User: The target is a DUF5011 domain-containing protein from Algibacter, possibly just one domain of it: SDAAGNAATQVVRTVNVIPDTTAPVITLNGNATIDLNVGDTYTEQGATATDNIDGDLTASIVIGGVVDTNIGGTYLVTYDVSDAAGNAATQVVRTVNVIPDTTAPVIT

The starting nanobody is: QVQLVESGGGLVQAGGSLRLSCTASGYDFDFTRMAWYRQAPGKERELVAAITKGGITGYADSVKGRFTISRDNTKNTVSLQMDSLKPEDTAVYYCNAWGYDPSTRKKYPFWGQGTQVTVSS

Predicted complex (target, then binder):
């Protein structure tokens, strides 16, 4: 994943019949903790996922949780993926804080 | 099929405590997130607290410092300890769980039937 990129592709290019015993890895796009004001729009920035055998699994990530930006609180957005062999990635969580104190003065 | 069974609701005086419990009888689902929601008469259902299988928690601001969510991953049980209860906490409380199926790579939401919590002043 550096400028050269060659070292990373060498692992992907090895063609061995090796059982996939390692789980994929999920990486968040954007901050793991997001602070919003009540009434703001939550924009899902997504995540990426890679596996040593299956390669890019980003499209297979399942995102869970609902963020209600109208109600103050701490919301949890979960990211899960499994490879073709059924190995589940360590779950990644984005914390979204909806802060109620900042909406009142905008009108006045 | 997954069933969520709540217990622990009831009538309590303001300032009192209740402990809600919910067990997911999920055959082979990975319950990636469990949560408690509540719905007071005439209001929308709202999140009270959530907990991931790794123990990360989130709370509505109205309950922070008074309610504590916990889970037992071996029994797929989520609990909500409710202390310093107020009349405003009166609602039907619903257990919620997300089951992840790694073979289909899909999540499925499950909901309990709800348990009434009534806090008298």
């Amino acid at each position: 994943s550096d400028a050269a990129g060659n070292a990373a592709t060498q692992v992907v290019r090895t063609v061995n019949v090796i059982p996939d015993t390692t789980a994929p890895v999920i990486t968040l796009n954007g901050n793991a903790t997001i602070d919003l004001n009540v009434g703001d729009t939550y924009t899902e920035q997504g995540a990426t996922a890679t596996d040593n055998i299956d390669g890019d699994l980003t499209a297979s990530i399942v995102i869970g949780g609902v963020v209600d930006t109208n109600i103050g609180g701490t919301y949890l957005v979960t990211y899960d993926v499994s490879d073709a062999a059924g190995n589940a990635a360590t779950q990644v969580v984005r914390t979204v804080n909806v802060i109620p104190d900042t909406t009142a003065p905008v009108i006045t | 099929q997954v069933q969520l069974v709540e217990s622990g609701g009831g009538l309590v005086q303001a300032g009192g405590s209740l402990r809600l419990s919910c067990t997911a009888s999920g055959y082979d689902f990975d319950f990636t997130r469990m949560a408690w929601y509540r719905q007071a008469p005439g209001k929308e259902r709202e999140l009270v607290a959530a907990i991931t299988k790794g123990g990360i928690t989130g709370y509505a601001d109205s309950v922070k410092g008074r309610f504590t969510i916990s889970r037992d991953n071996t029994k797929n049980t989520v609990s909500l300890q409710m202390d310093s209860l107020k009349p405003e906490d009166t609602a039907v409380y619903y257990c919620n769980a997300w089951g992840y199926d790694p073979s289909t790579r899909k999540k499925y939401p499950f909901w309990g039937q709800g348990t009434q919590v009534t806090v008298s002043s």

How does it sit?

Expert: All structures here are predicted, and every effect on binding is a computed judgment of the modelled interface, with nothing measured. Numbering is sequential along each chain, without an antibody scheme.

The nanobody lies across the target's strands. Its CDR1 meets target G65, T78, D80 and Q91, while CDR2 covers target L76 and V93. Binder Y59 and D61 form backbone hydrogen bonds with target T74 and G72, and CDR3 reaches target S60, V62, G64 and V81 to D83. Each trial is compared with the parent, the best design so far.

User: The first trial is A50S/K53I in CDR2. What happens?

Expert: Binder A50 grazes target L76, and K53 grazes target Q91. The pair is predicted to be severely damaging, leaving no reliable pose. Polarity beside a leucine or the loss of lysine's charge could be responsible.

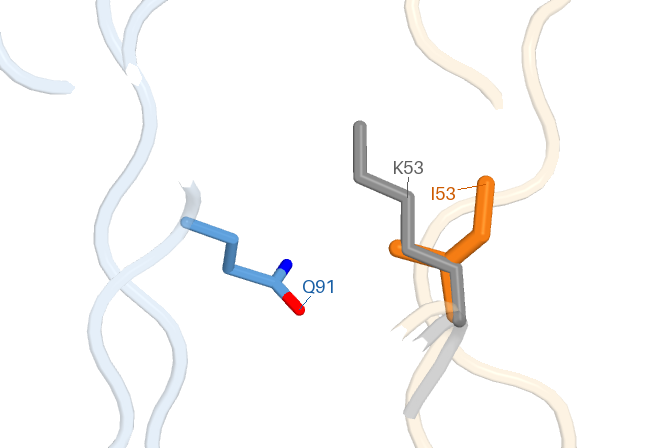
K53I near target Q91, with the old side chain gray, the new one orange and the target blue. In every panel, a dashed line is a polar contact in that particular model; only those that persist from model to model count as bonds in the text.

User: What about Y100E in CDR3?

Expert: Y100 packs against target V62 and V81 and hydrogen-bonds to target S82. Predicted affinity falls sharply, and the complex cannot be placed with confidence. Glutamate probably covers the valines poorly and brings negative charge near target D80.

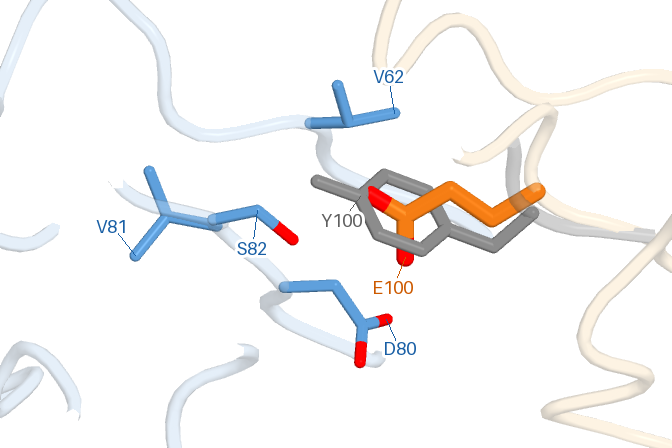
Y100E with target V62, D80, V81 and S82.

User: And Y100K/R105W?

Expert: Besides replacing that tyrosine, this removes R105, which hydrogen-bonds to target S60 and the backbone of S82 and D83. It underperforms in silico. K100 only brushes target S82, and W105 rests on it without those bonds. Either loss may matter.

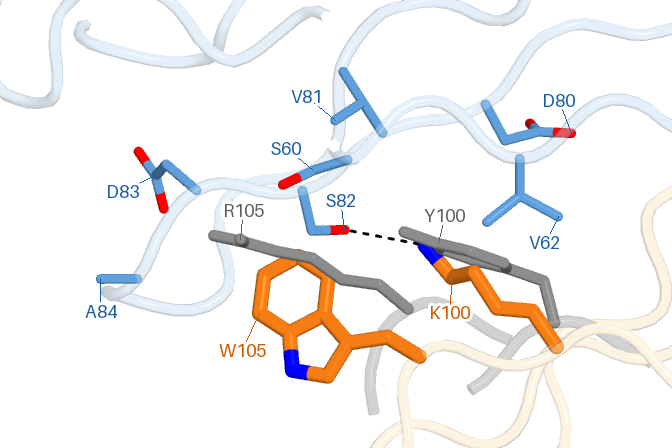
Y100K/R105W with target S60, V62, V81, S82 and D83.

User: How does T57W fare?

Expert: T57 lightly touches target T74 and L76. The mutation is predicted to diminish binding greatly, and no convincing pose emerges. Tryptophan may be too bulky for this stretch of CDR2.

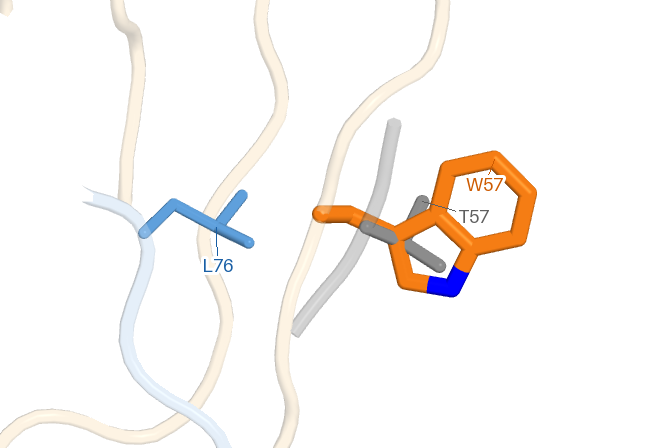
T57W beside target L76.

User: What does T32N do in CDR1?

Expert: T32 packs against target D80, and its backbone bonds to target Q91. Predicted affinity drops steeply, with no dependable docking. Threonine's branched shape may hold the loop in a way asparagine cannot.

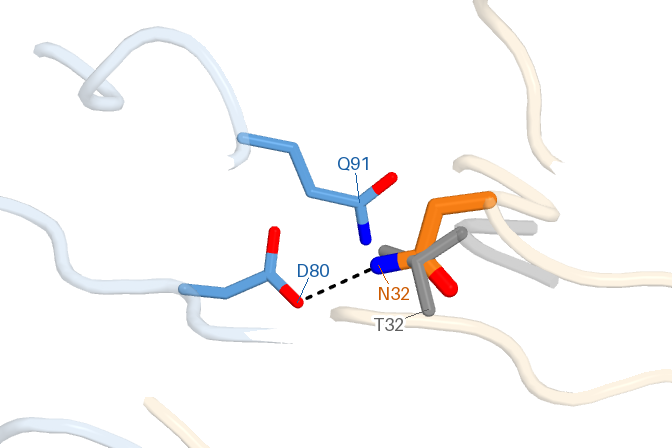
T32N with target D80 and Q91.

User: What about Y100R?

Expert: This again replaces the ring lying on target V62 and V81. It underperforms badly in silico and has no trustworthy pose. Since both charges fare poorly, the valines seem to favor a ring.

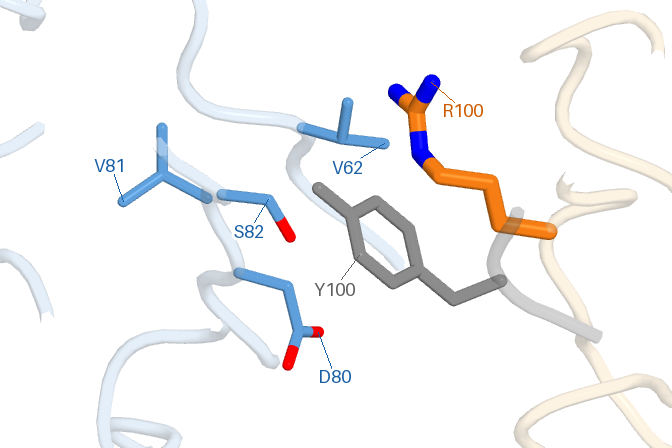
Y100R with target V62, D80, V81 and S82.

User: And I56L/Y100F?

Expert: I56 packs against target L76 and V93, while Y100's contacts include hydrogen bonds to target S82. The combination is predicted to be very damaging, and the pose becomes uncertain. Altered branching at 56 or the missing hydroxyl at 100 might explain it.

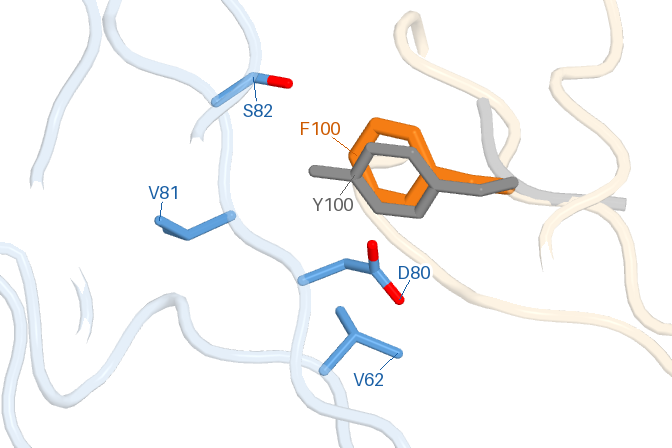
Y100F with target V62, D80, V81 and S82.

User: How about G58L?

Expert: G58 makes slight contact with target T74 and L76. Predicted affinity falls far, without a credible pose. A side chain here may crowd the backbone pairing of neighboring binder Y59 with target T74.

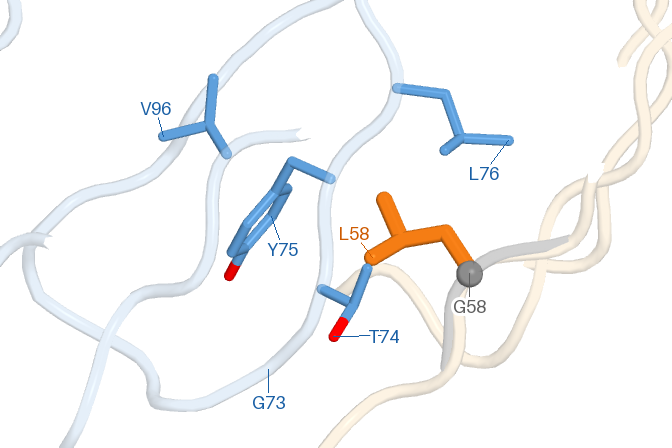
G58L with target T74, Y75 and L76.

User: What comes of Y100F/K107R?

Expert: Y100 sits on target V62, V81 and S82, and K107 on target V62 and G64. The pair outperforms in silico and becomes the parent. F100 packs against target V62, D80 and V81, R107 skims target V62 through G65, and binder W98 now meets target G64, G65 and T78. CDR3 may be seated better, though neither mutation earns the credit alone. Phenylalanine can evidently serve, which casts suspicion on I56L earlier.

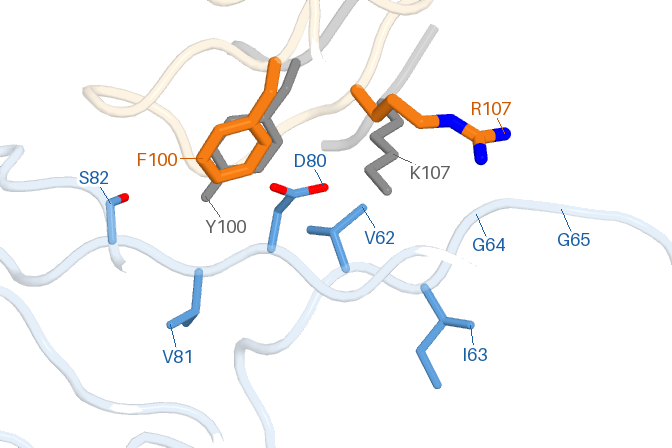
Y100F/K107R with target V62 to G65 and D80 to S82.

User: What about R33L?

Expert: R33 starts out against target G65 and T78 but has no stable contact in this parent. The mutation is predicted to boost binding and is kept. L33 packs against target T78, probably suiting it better than a long, charged side chain. Binder K53 gains contact with target Q91, and R107 bonds to target I63's backbone, while W98 loses its contacts.

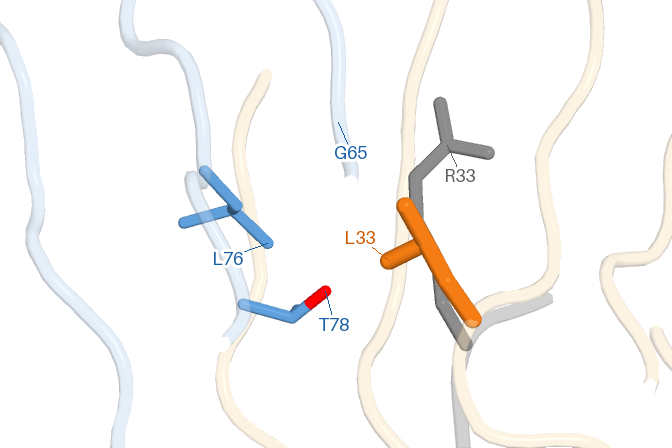
R33L with target G65, L76 and T78.

User: And A50V/F100S?

Expert: A50 grazes target L76, while F100 now covers target V62 and D80 to S82. Predicted affinity falls. V50 packs against target L76, but S100 hardly reaches target V62, and binder P102 loses its backbone bond to target S82. Losing the ring likely outweighs any gain, though the mutations are not separated.

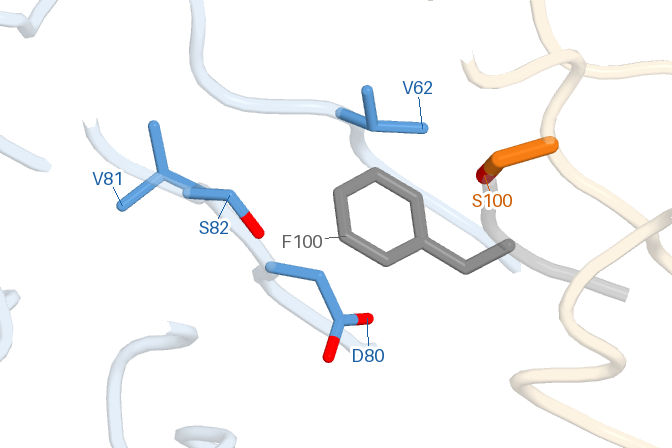
F100S with target V62, D80, V81 and S82.

User: How does W98E fare?

Expert: W98 has no persistent target contact in this parent. The mutation is predicted to be advantageous and is carried forward. E98 packs against target G64 and hydrogen-bonds to target G65's backbone. Glycines leave the main chain exposed, which plausibly suits a polar partner.

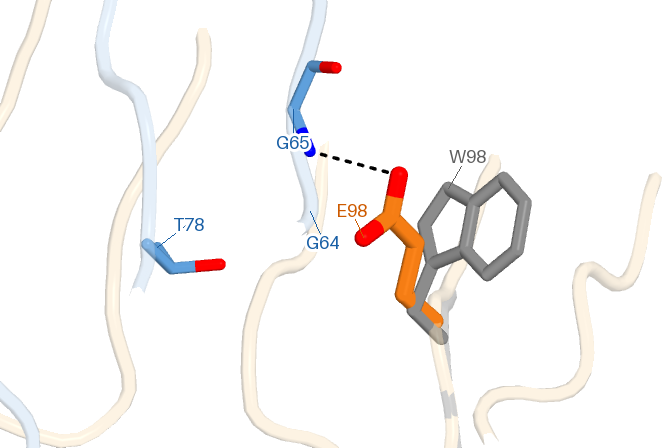
W98E with target G64, G65 and T78.

User: What about T52S?

Expert: T52 rests on target V93. The mutation is predicted to be tolerated, with no clear gain, so the parent stays. S52 only brushes target L76, Q91 and V93. New contacts, from binder L33 to target L76 and from K53's backbone to target Q91, may offset the lost methyl.

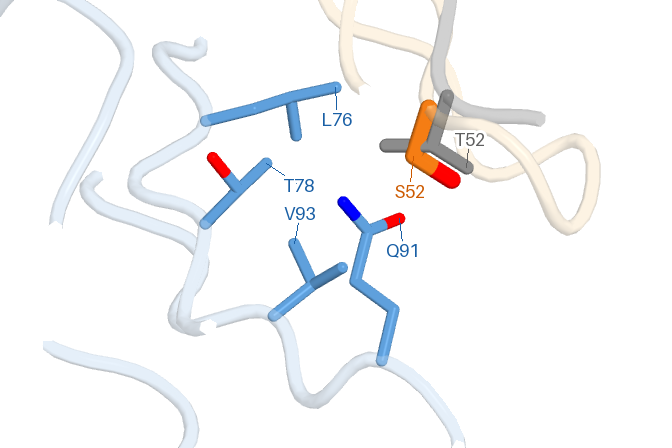
T52S with target L76, T78, Q91 and V93.

User: And K106H?

Expert: K106 just reaches target V62. Predicted affinity is essentially unchanged, and the mutation is not kept. H106 makes no lasting contact, suggesting a peripheral position, although binder K53 gains a salt bridge to target D80.

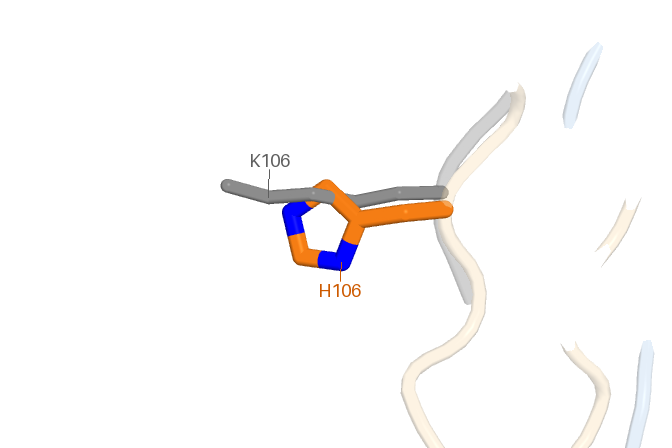
K106H, with no target residue close enough to draw.

User: What does G58V/R105Y do?

Expert: G58 lies lightly against target T74 and L76, and R105 bonds to target S60 and the backbone of S82. The pair is predicted to diminish binding severely, with no well-defined pose. Crowding at 58 would match G58L, but losing the arginine may contribute too.

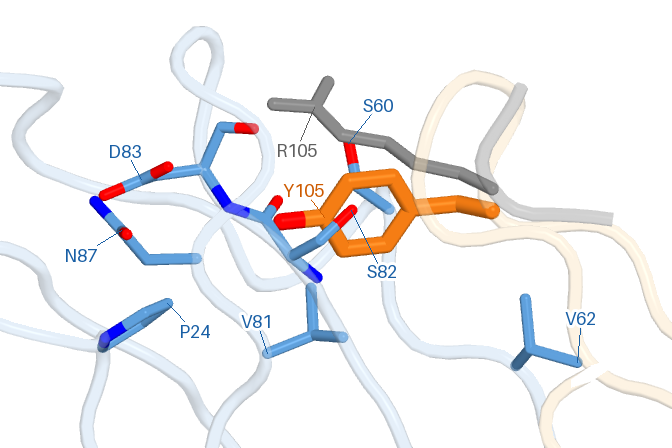
R105Y with target S60, V62, S82 and D83.

User: How about L33V?

Expert: L33 packs against target T78. This variant underperforms heavily in silico. V33 meets target G65 instead, and the nanobody shifts. Binder T32 trades target D80 and Q91 for G64, and I56 leaves target L76, while framework Y37 and L47 gain contacts with target I71 and G72. Valine may be too short to preserve the seating.

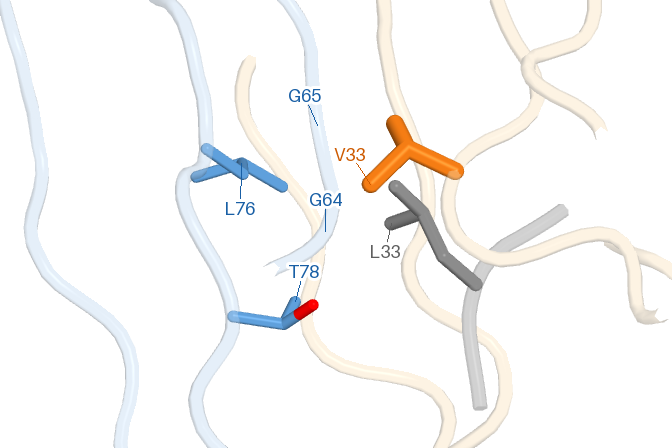
L33V with target G64, G65, L76 and T78.

User: And F100Y?

Expert: F100 covers target V62 and D80 to S82. Restoring tyrosine is predicted to be neutral, so phenylalanine stays. Y100 regains hydrogen bonds to target S82, and salt bridges link binder K53 to target D80 and binder R105 to target D54. These bring no clear benefit, suggesting that the ring matters more than its hydroxyl.

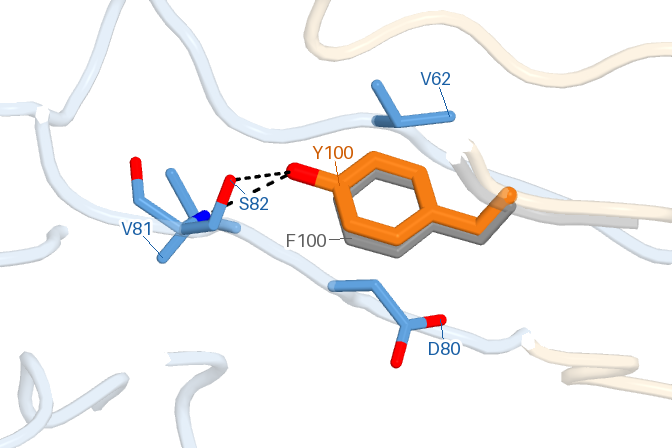
F100Y with target V62, D80, V81 and S82.

User: Which design is best overall?

Expert: The one carrying R33L/W98E/Y100F/K107R has a confidently modelled interface and far outperforms the start in silico.

Its sequence is: QVQLVESGGGLVQAGGSLRLSCTASGYDFDFTLMAWYRQAPGKERELVAAITKGGITGYADSVKGRFTISRDNTKNTVSLQMDSLKPEDTAVYYCNAEGFDPSTRKRYPFWGQGTQVTVSS

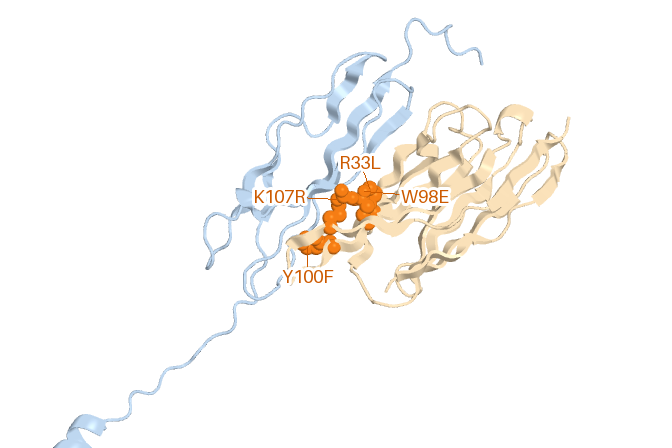
The final complex, with the target pale blue, the binder pale orange and side chains that differ from the start as orange spheres.

User: What does this target want from a binder?

Expert: The predictions favor an aromatic ring, F or Y, at binder position 100 over target V62 and V81, leucine at 33 against target T78, and glutamate at 98 for the backbone of target G65. They also support R105 bonding to target S60 and S82, and R107 beside target V62 and I63, though neither is tested alone.

Elsewhere they favor keeping binder T32 against target D80 and Q91, probably I56 on target L76 and V93, and room for binder Y59 and D61 to pair with the target backbone. Serine at 52 and histidine at 106 appear acceptable. The predictions argue against charged or small residues at 100, bulk at 57 or 58, asparagine at 32 and valine at 33.